# Changing a nanobody against a glutathione S-transferase-like protein

Target, a glutathione S-transferase-like protein from Sphingomonadaceae: MIEAFRPVLYLKSTCPHCLKLRIFLLEAGLLERFDQRIFTQGDDAEAAIRADLAAHFDKVTFPAVQYEPGRFMKDSDAIIAHYAAVAGVDVEGLPIFAAYAQGVLPKYMETRRELTALKQDA

Starting nanobody, numbered sequentially along its chain: QVQLQESGGGLVQAGDSLRLSCAASGRTSSIYTVGWFRQAPGKEREFVAGINLQFDVTHYADFVKGRFTISRDNVKNTVYLQMNSLKPEDTAVYYCAANLSMIIIRPGVPVDYWGQGTQVTVSS

Predicted starting complex, target first:
């Protein structure tokens, strides 16, 4: 049967979409089966993480995952859909994920837009 | 090519246990997911249990109600179905199914490879 491969998450610590993916994987009971490469902007890990992804993508964005040896995907919603299918998880049945993805995250993004607009007026 | 061979079926009484085995041969390193289905006389084949071998995630049909457990032994290239508290309505031919896809086997998922089946008969 399949040989063991631990998929690798590529994450930026302050990315709200990275957090969305991590909450999904945690609530679905999958997160412990992933290796995680996480950086904060400007730390020692950033350059290596970006270089690894640049070998596989024209544009580096976060989150990303290496789901098989040498095979990568990105876009948090695409990654969530993939692992929901892999594990047979009903995403609509995950209340903590829904609270973040449908509640907290949209409000955070709205607040950021409002703050940006206020700064332009100042 | 993948071949699947089920074993462990037989005649038992209600309340008994049986363990079915599904031995895989051929290109077994490409098998990501395995499932069990059953077919009673005059009925359609129905899903029983599935496992994703990368995450050890399992999925069960509602009628199982905790009575059956799917598990695996990678050294033997074998997947098991432990069936406890058997009822006469569990009487069926049980089929092993395997996919090269990571998507867990459950209702509506196409199956790449089927076994030949093993008969389970539960008398009252």
């Amino acid at each position: 049967m399949i040989e063991a491969f631990r998929p690798v998450l590529y994450l930026k610590s302050t990315c709200p979409h990275c957090l969305k993916l991590r909450i999904f994987l945690l609530e679905a009971g999958l997160l412990e089966r992933f290796d995680q490469r996480i950086f904060t902007q400007g730390d020692d890990a950033e350059a290596a993480i970006r270089a690894d992804l640049a070998a596989h993508f024209d544009k580096v964005t976060f989150p990303a995952v290496q789901y098989e040896p040498g095979r990568f995907m990105k876009d948090s919603d695409a990654i969530i859909a993939h692992y929901a299918a892999v594990a047979g998880v009903d995403v609509e049945g995950l209340p903590i994920f829904a609270a973040y993805a449908q509640g907290v995250l949209p409000k955070y993004m709205e607040t950021r837009r409002e703050l940006t607009a206020l700064k332009q007026d100042a | 090519q993948v071949q699947l061979q089920e074993s462990g079926g037989g005649l038992v009484q209600a309340g008994d246990s049986l363990r079915l085995s599904c031995a895989a041969s051929g290109r077994t390193s490409s098998i990501y997911t395995v499932g069990w289905f059953r077919q009673a006389p005059g009925k359609e084949r129905e899903f029983v249990a599935g496992i994703n071998l990368q995450f050890d995630v399992t999925h069960y049909a509602d009628f199982v109600k905790g009575r059956f457990t799917i598990s695996r032994d990678n050294v033997k290239n074998t997947v098991y179905l432990q069936m406890n508290s058997l009822k006469p309505e569990d009487t069926a031919v049980y089929y092993c199914a395997a996919n090269l896809s990571m998507i867990i086997i459950r209702p509506g998922v196409p199956v790449d490879y089927w076994g030949q089946g093993t008969q389970v008969t539960v008398s009252s």

All structures and binding effects here are computed predictions, not measurements.

## p.Gln54Leu/p.Ile104Val

Q: Would one expect p.Gln54Leu/p.Ile104Val to bind less well than the starting design, our first baseline?

A: No, better binding is expected. In the binder's CDR2, Gln54 hydrogen-bonded to the backbone of target Phe5. Leu54 makes a backbone-to-backbone bond there and also rests against target Ile2 and Glu68. In CDR3, Val104 still touches target Val86, but the backbone bond shifts from Val86 to Ala85. Added nonpolar contact may explain the gain, though neither change is tested alone. This mutant becomes the baseline.

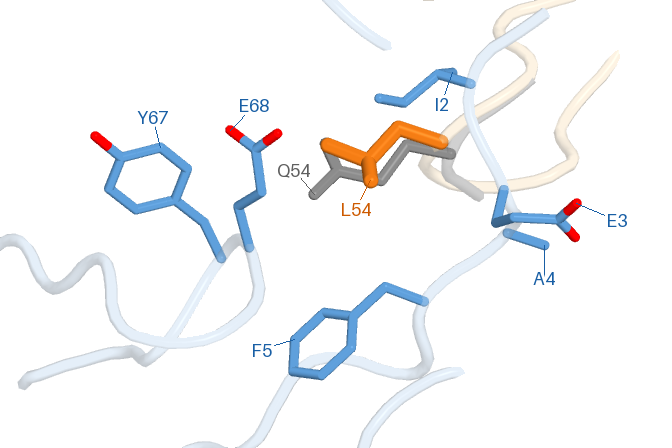
Position 54 in p.Gln54Leu near target Ile2, Phe5 and Glu68, with the old side chain gray, the new one orange and the target blue. These views use one predicted model apiece and draw its polar contacts as dashes; a bond that most other predictions lack is treated as absent in the text.

## p.Met102Phe/p.Arg106Tyr

Q: Would p.Met102Phe/p.Arg106Tyr be expected to raise or lower binding relative to the baseline?

A: Most likely lower it sharply. In CDR3, Met102 lay against target Tyr67 and Arg106 against target Gly88. The mutant has no reliable pose, perhaps because rigid rings fit poorly where flexible chains sat.

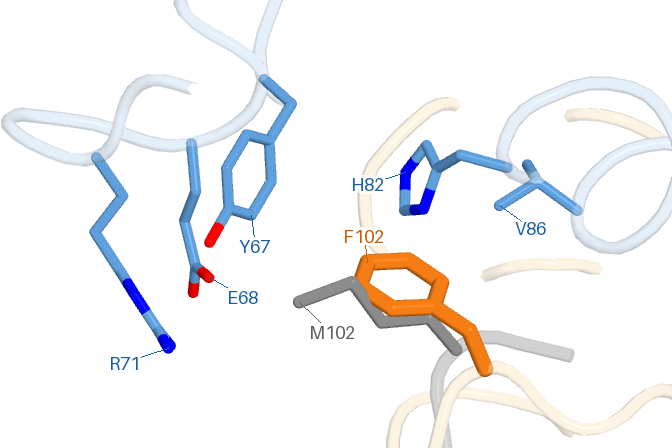
p.Met102Phe overlaid on the baseline pose, near target Tyr67 and Glu68.

## p.Thr33Ser/p.Ile103Val

Q: Is p.Thr33Ser/p.Ile103Val predicted to make a weaker binder?

A: Yes, much weaker by prediction, with no dependable placement. The binder's Thr33, in CDR1, had no consistent target contact, while Ile103 touched target Ala85. Each loses just a methyl-sized group, and the contacts do not explain so large a drop.

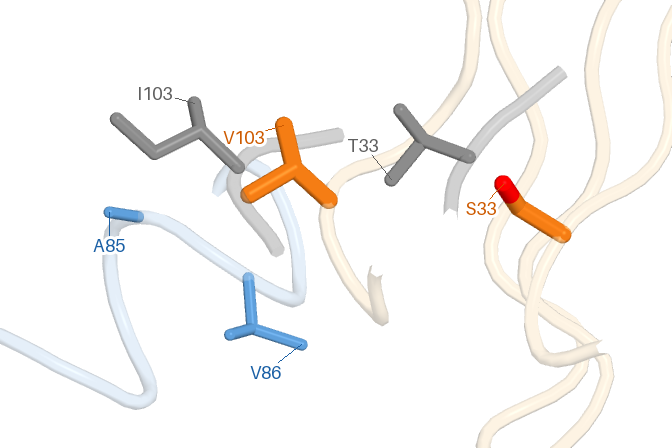
p.Thr33Ser/p.Ile103Val, with target Ala85 and Val86.

## p.Ser29Asn/p.Asn52Leu

Q: Is p.Ser29Asn/p.Asn52Leu better, worse or the same as the baseline?

A: Far worse, as modelled. Ser29 in CDR1 grazed target Met1 and Ile2, and Asn52 in CDR2 leaned on target Val86. Leucine might seem a good neighbor for valine, yet the mutant's position is uncertain. Possibly the Asn52 amide helps shape its loop.

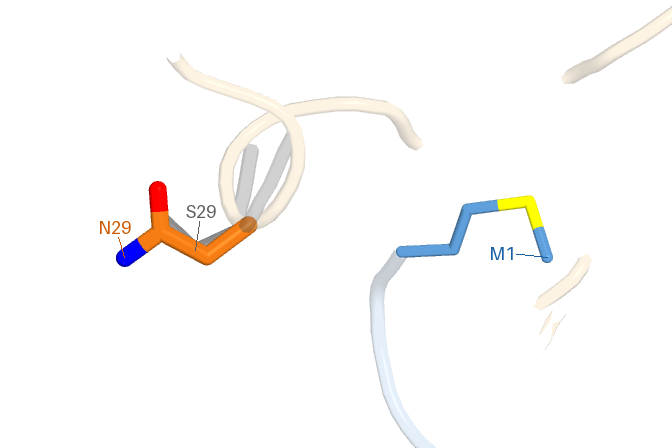
p.Ser29Asn overlaid on the baseline pose, beside target Met1.

## p.Asp56Gly/p.Arg106Lys

Q: How would predicted binding shift with p.Asp56Gly/p.Arg106Lys?

A: It would likely weaken greatly, and no clear pose emerges. Asp56 made a backbone hydrogen bond to target Arg33, and Arg106 touched target Gly88. Glycine may loosen CDR2, while lysine keeps the charge but lacks arginine's flat tip.

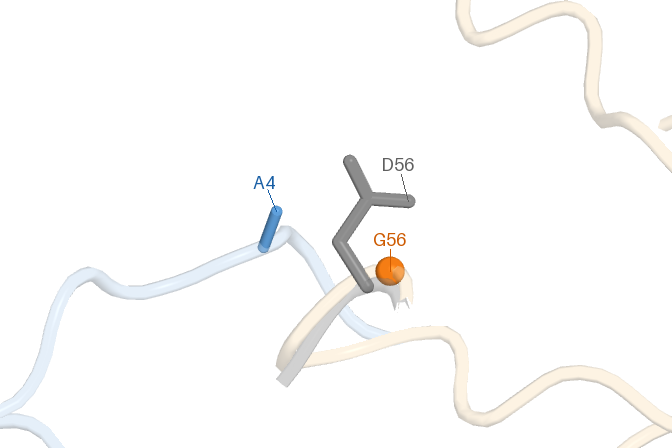
p.Asp56Gly overlaid on the baseline pose, near target Ala4.

## p.Ile31Leu/p.Leu53Pro

Q: Would p.Ile31Leu/p.Leu53Pro be expected to bind less well than the baseline?

A: Yes, far weaker binding is predicted. Both binder residues touched target Met1, and Ile31 also paired backbones with target Ile2. Proline restricts the backbone and could distort CDR2, which may be why the mutant cannot be placed reliably.

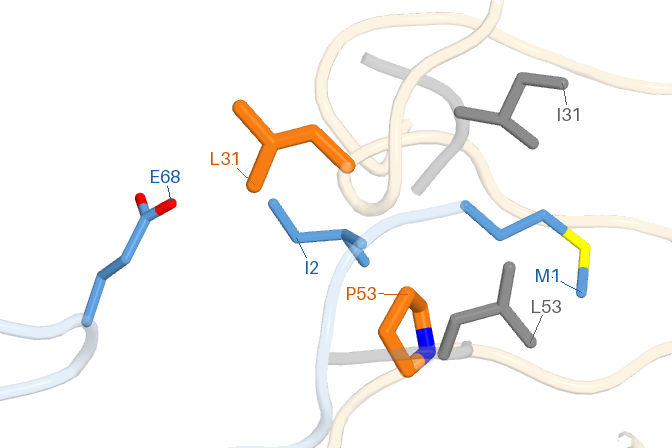
p.Ile31Leu/p.Leu53Pro overlaid on the baseline pose, near target Met1 and Ile2.

## p.Tyr32Arg/p.Leu54Ile

Q: Is p.Tyr32Arg/p.Leu54Ile expected to raise or lower binding?

A: Lower it steeply, in all likelihood. The binder's Tyr32, in CDR1, and Leu54 both contacted target Ile2 and Glu68, with Tyr32 hydrogen-bonding to Glu68. Arginine could in principle pair with that glutamate, but no convincing pose results. Losing the ring or moving the branch point at 54 may spoil the fit.

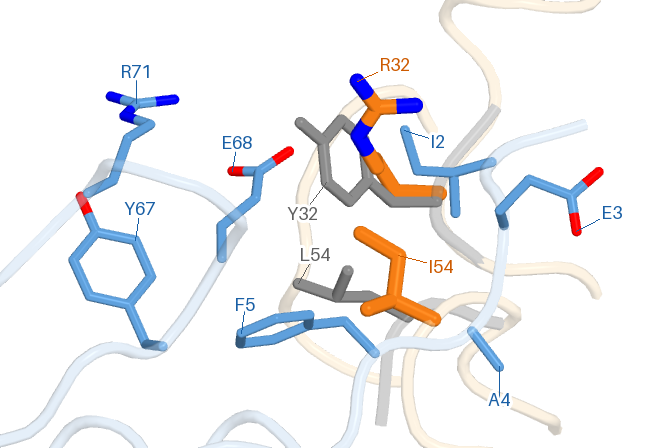
p.Tyr32Arg/p.Leu54Ile overlaid on the baseline pose, near target Ile2, Phe5 and Glu68.

## p.Tyr32Asp/p.Leu54Gln

Q: Does p.Tyr32Asp/p.Leu54Gln weaken the binder, as modelled?

A: Yes, severely in the prediction, leaving its placement unresolved. Both side chains lining target Ile2 give way to more polar ones. The starting design accommodated Gln54, so suspicion leans toward Asp32, which lacks the ring and could repel target Glu68.

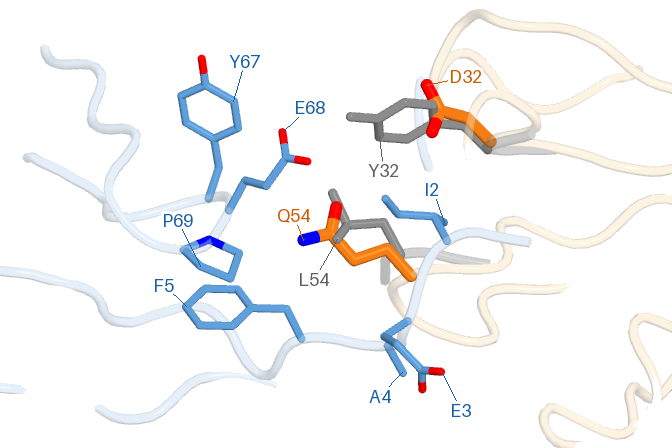
p.Tyr32Asp/p.Leu54Gln overlaid on the baseline pose, near target Ile2 and Glu68.

## p.Ser29Arg/p.Leu54Phe

Q: Is p.Ser29Arg/p.Leu54Phe better, worse or the same?

A: It is predicted to be much worse, without a trustworthy pose. Arg29 brings charge to a position beside nonpolar target Met1 and Ile2. Phe54 may be too large for leucine's place by target Ile2 and Glu68.

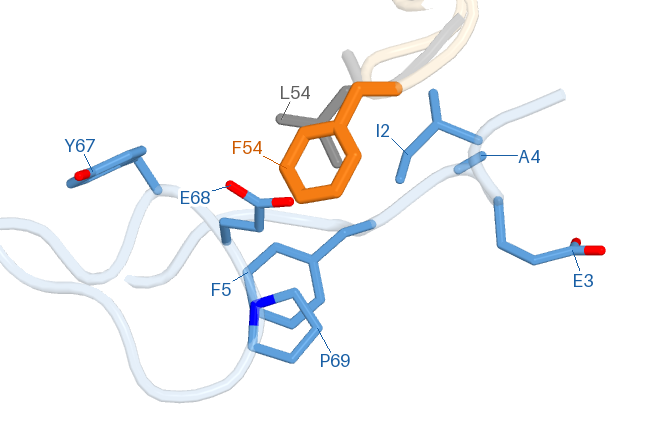
p.Leu54Phe overlaid on the baseline pose, near target Ile2, Phe5 and Glu68.

## p.Ser29Met/p.Val57Phe

Q: How would predicted binding shift with p.Ser29Met/p.Val57Phe?

A: It would probably strengthen greatly. Where Ser29 only brushed target Met1 and Ile2, Met29 settles against both. In CDR2, Phe57 keeps valine's contacts with target Arg33 and Ala87 and also reaches target Leu30.

The binder's Thr28 and Ile31 lose their backbone bonds to target Met1 and Ile2, respectively. Broader hydrophobic contact seems to outweigh that loss, although the two changes cannot be credited separately. This mutant becomes the baseline.

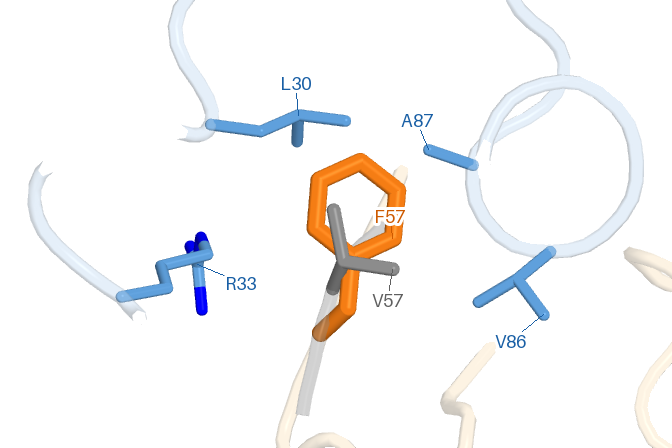
p.Val57Phe, with target Leu30, Arg33 and Ala87.

## p.Tyr32Leu/p.Leu54Gly

Q: Would one expect p.Tyr32Leu/p.Leu54Gly to bind less well than the baseline?

A: Yes, much less well is the expectation, and the pose is unreliable. Leu32 lacks tyrosine's hydroxyl for bonding to target Glu68, and Gly54 has no side chain to cover target Ile2. Together they probably leave this patch underfilled.

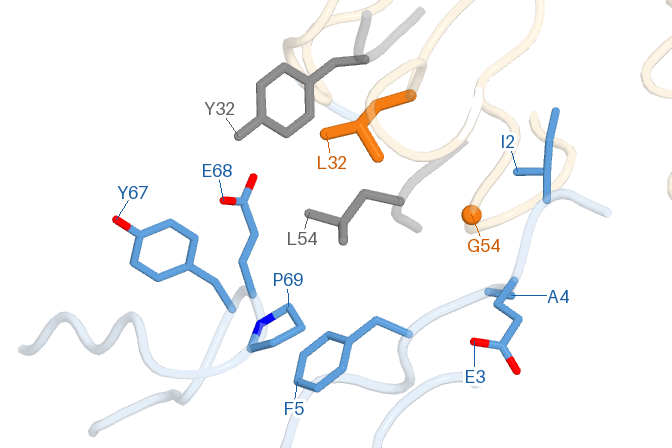
p.Tyr32Leu/p.Leu54Gly, with target Ile2, Phe5 and Glu68.

## p.Tyr32Gly/p.Leu53Val

Q: Would p.Tyr32Gly/p.Leu53Val be predicted to raise or lower binding?

A: Most likely lower it a great deal; the mutant finds no definite position. Gly32 removes the ring that met target Ile2 and Glu68. Val53 is shorter than the leucine that touched target Met1 and Ile2, so both changes may strip away packing.

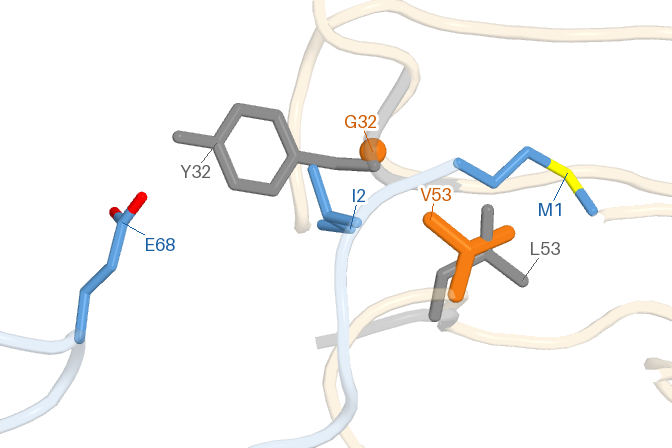
p.Tyr32Gly/p.Leu53Val overlaid on the baseline pose, near target Met1, Ile2 and Glu68.

## p.Leu54Asp/p.Phe57Val

Q: Is p.Leu54Asp/p.Phe57Val expected to make a weaker binder?

A: Yes, far weaker as computed, with no credible pose. Val57 gives up the ring that reached target Leu30, though earlier baselines tolerated valine. Asp54 may be the greater burden, putting negative charge where leucine met target Ile2 and Glu68.

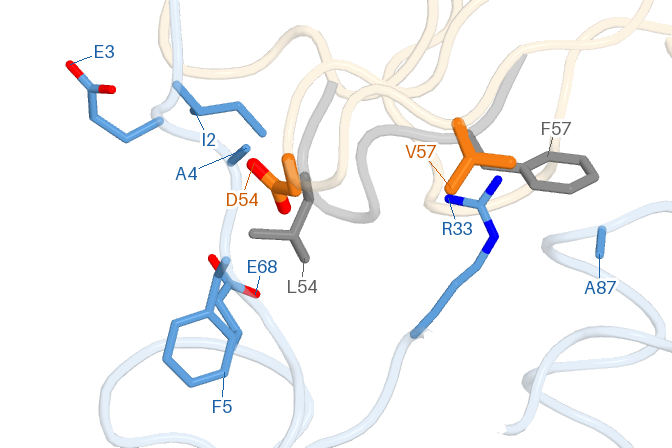
p.Leu54Asp/p.Phe57Val overlaid on the baseline pose, near target Ile2, Arg33 and Glu68.

## p.Asn52Arg/p.Leu53Ile

Q: Is p.Asn52Arg/p.Leu53Ile better, worse or the same?

A: Much worse, by prediction, and its placement is unclear. Asn52 only skimmed target Val86, while Leu53 lay on target Met1 and Ile2. A long, charged residue beside a differently branched one could disturb CDR2, but the contacts do not settle the cause.

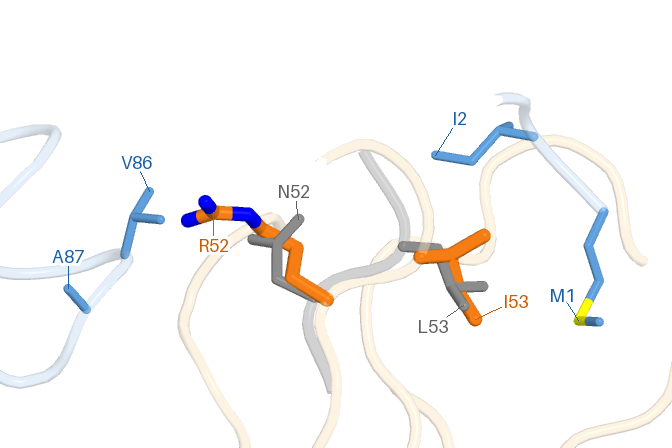
p.Asn52Arg/p.Leu53Ile overlaid on the baseline pose, near target Met1, Ile2 and Val86.

## p.Thr28Pro/p.Tyr32His

Q: How would computed binding shift with p.Thr28Pro/p.Tyr32His?

A: It would likely weaken. In CDR1, Thr28 grazed target Met1 and Ile2, and Pro28 grazes only Met1. His32 still touches target Ile2 but loses tyrosine's packing and hydrogen bond with target Glu68. The binder's Met102 also trades target Tyr67 for Val86. The loss at Glu68 is a plausible cause, though proline may contribute.

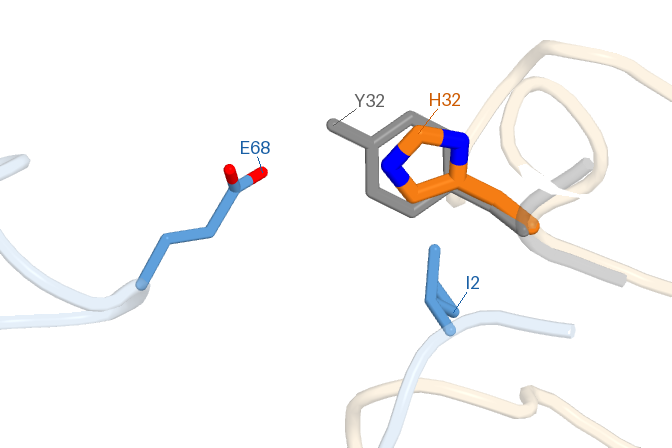
p.Tyr32His, with target Ile2 and Glu68.

## p.Phe57Met/p.Val104Tyr

Q: Would one expect p.Phe57Met/p.Val104Tyr to bind less well than the baseline?

A: Yes, a large drop is predicted, with no reliable pose. Met57 stays nonpolar but lacks the ring that met target Leu30, Arg33 and Ala87. Tyr104 may crowd the spot where valine touched target Gly88 and paired backbones with target Ala85.

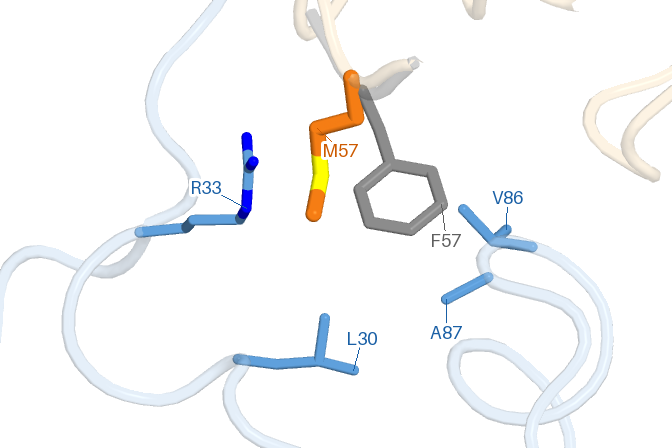
p.Phe57Met overlaid on the baseline pose, near target Leu30, Arg33 and Ala87.

## p.Leu53Trp/p.Phe57Lys

Q: Is p.Leu53Trp/p.Phe57Lys expected to raise or lower binding?

A: Lower it heavily, most likely, as no convincing complex emerges. Trp53 may overfill leucine's place against target Met1 and Ile2. Lys57 swaps a nonpolar ring for a positive charge that target Arg33 could repel.

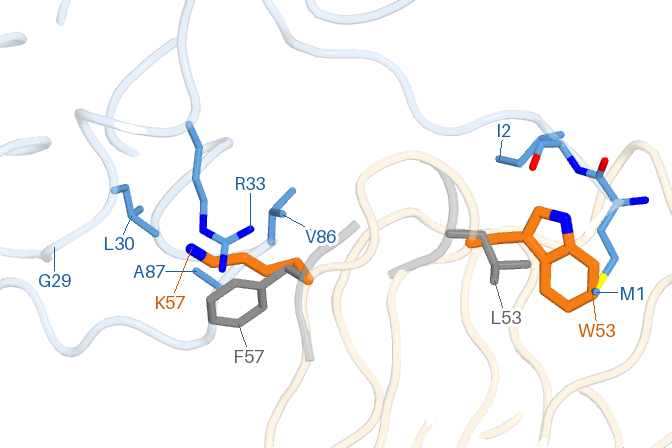
p.Leu53Trp/p.Phe57Lys overlaid on the baseline pose, near target Met1, Ile2, Leu30 and Arg33.

## The design with p.Ser29Met/p.Gln54Leu/p.Val57Phe/p.Ile104Val

The best design overall carries these four changes. It has a confidently modelled interface and is predicted to bind far better than the start.

Final sequence: QVQLQESGGGLVQAGDSLRLSCAASGRTMSIYTVGWFRQAPGKEREFVAGINLLFDFTHYADFVKGRFTISRDNVKNTVYLQMNSLKPEDTAVYYCAANLSMIVIRPGVPVDYWGQGTQVTVSS

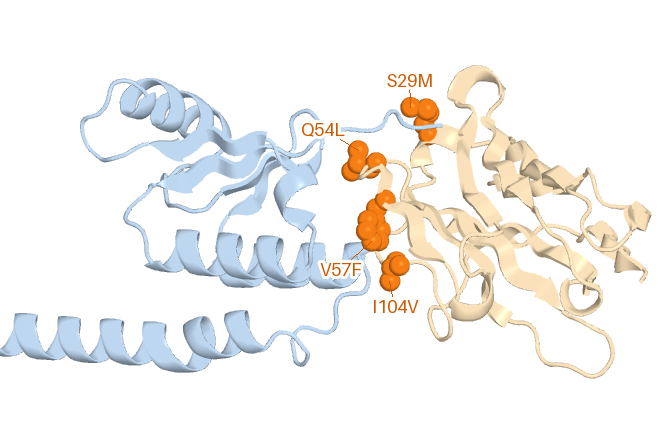
The final complex, target pale blue and binder pale orange, with changed side chains as orange spheres.

## What this target wants

At the target's Met1 and Ile2, the predictions favor flexible or medium-sized nonpolar binder residues: Met29, Leu53 and Leu54. Framework Arg72, Asn74 and Asn77 add hydrogen bonds to that stretch of target backbone. The binder's Tyr32 both covers target Ile2 and bonds to Glu68, and every mutant replacing it is predicted to fare worse.

Around target Leu30 and Arg33, the predictions favor aromatic rings. Binder Phe57 reaches both, as does Phe55, which was never changed and also contacts target Pro7, Phe34, Tyr83 and Val86. In CDR3, they favor keeping flexible Met102 against target Tyr67 and compact Val104 by target Ala85 and Gly88.

They disfavor charge at binder positions 29, 32, 54 and 57, glycine or proline in the contacting loops, and large rings at 53, 54, 102 and 104. Because every mutant carried two changes, each of these preferences remains an inference.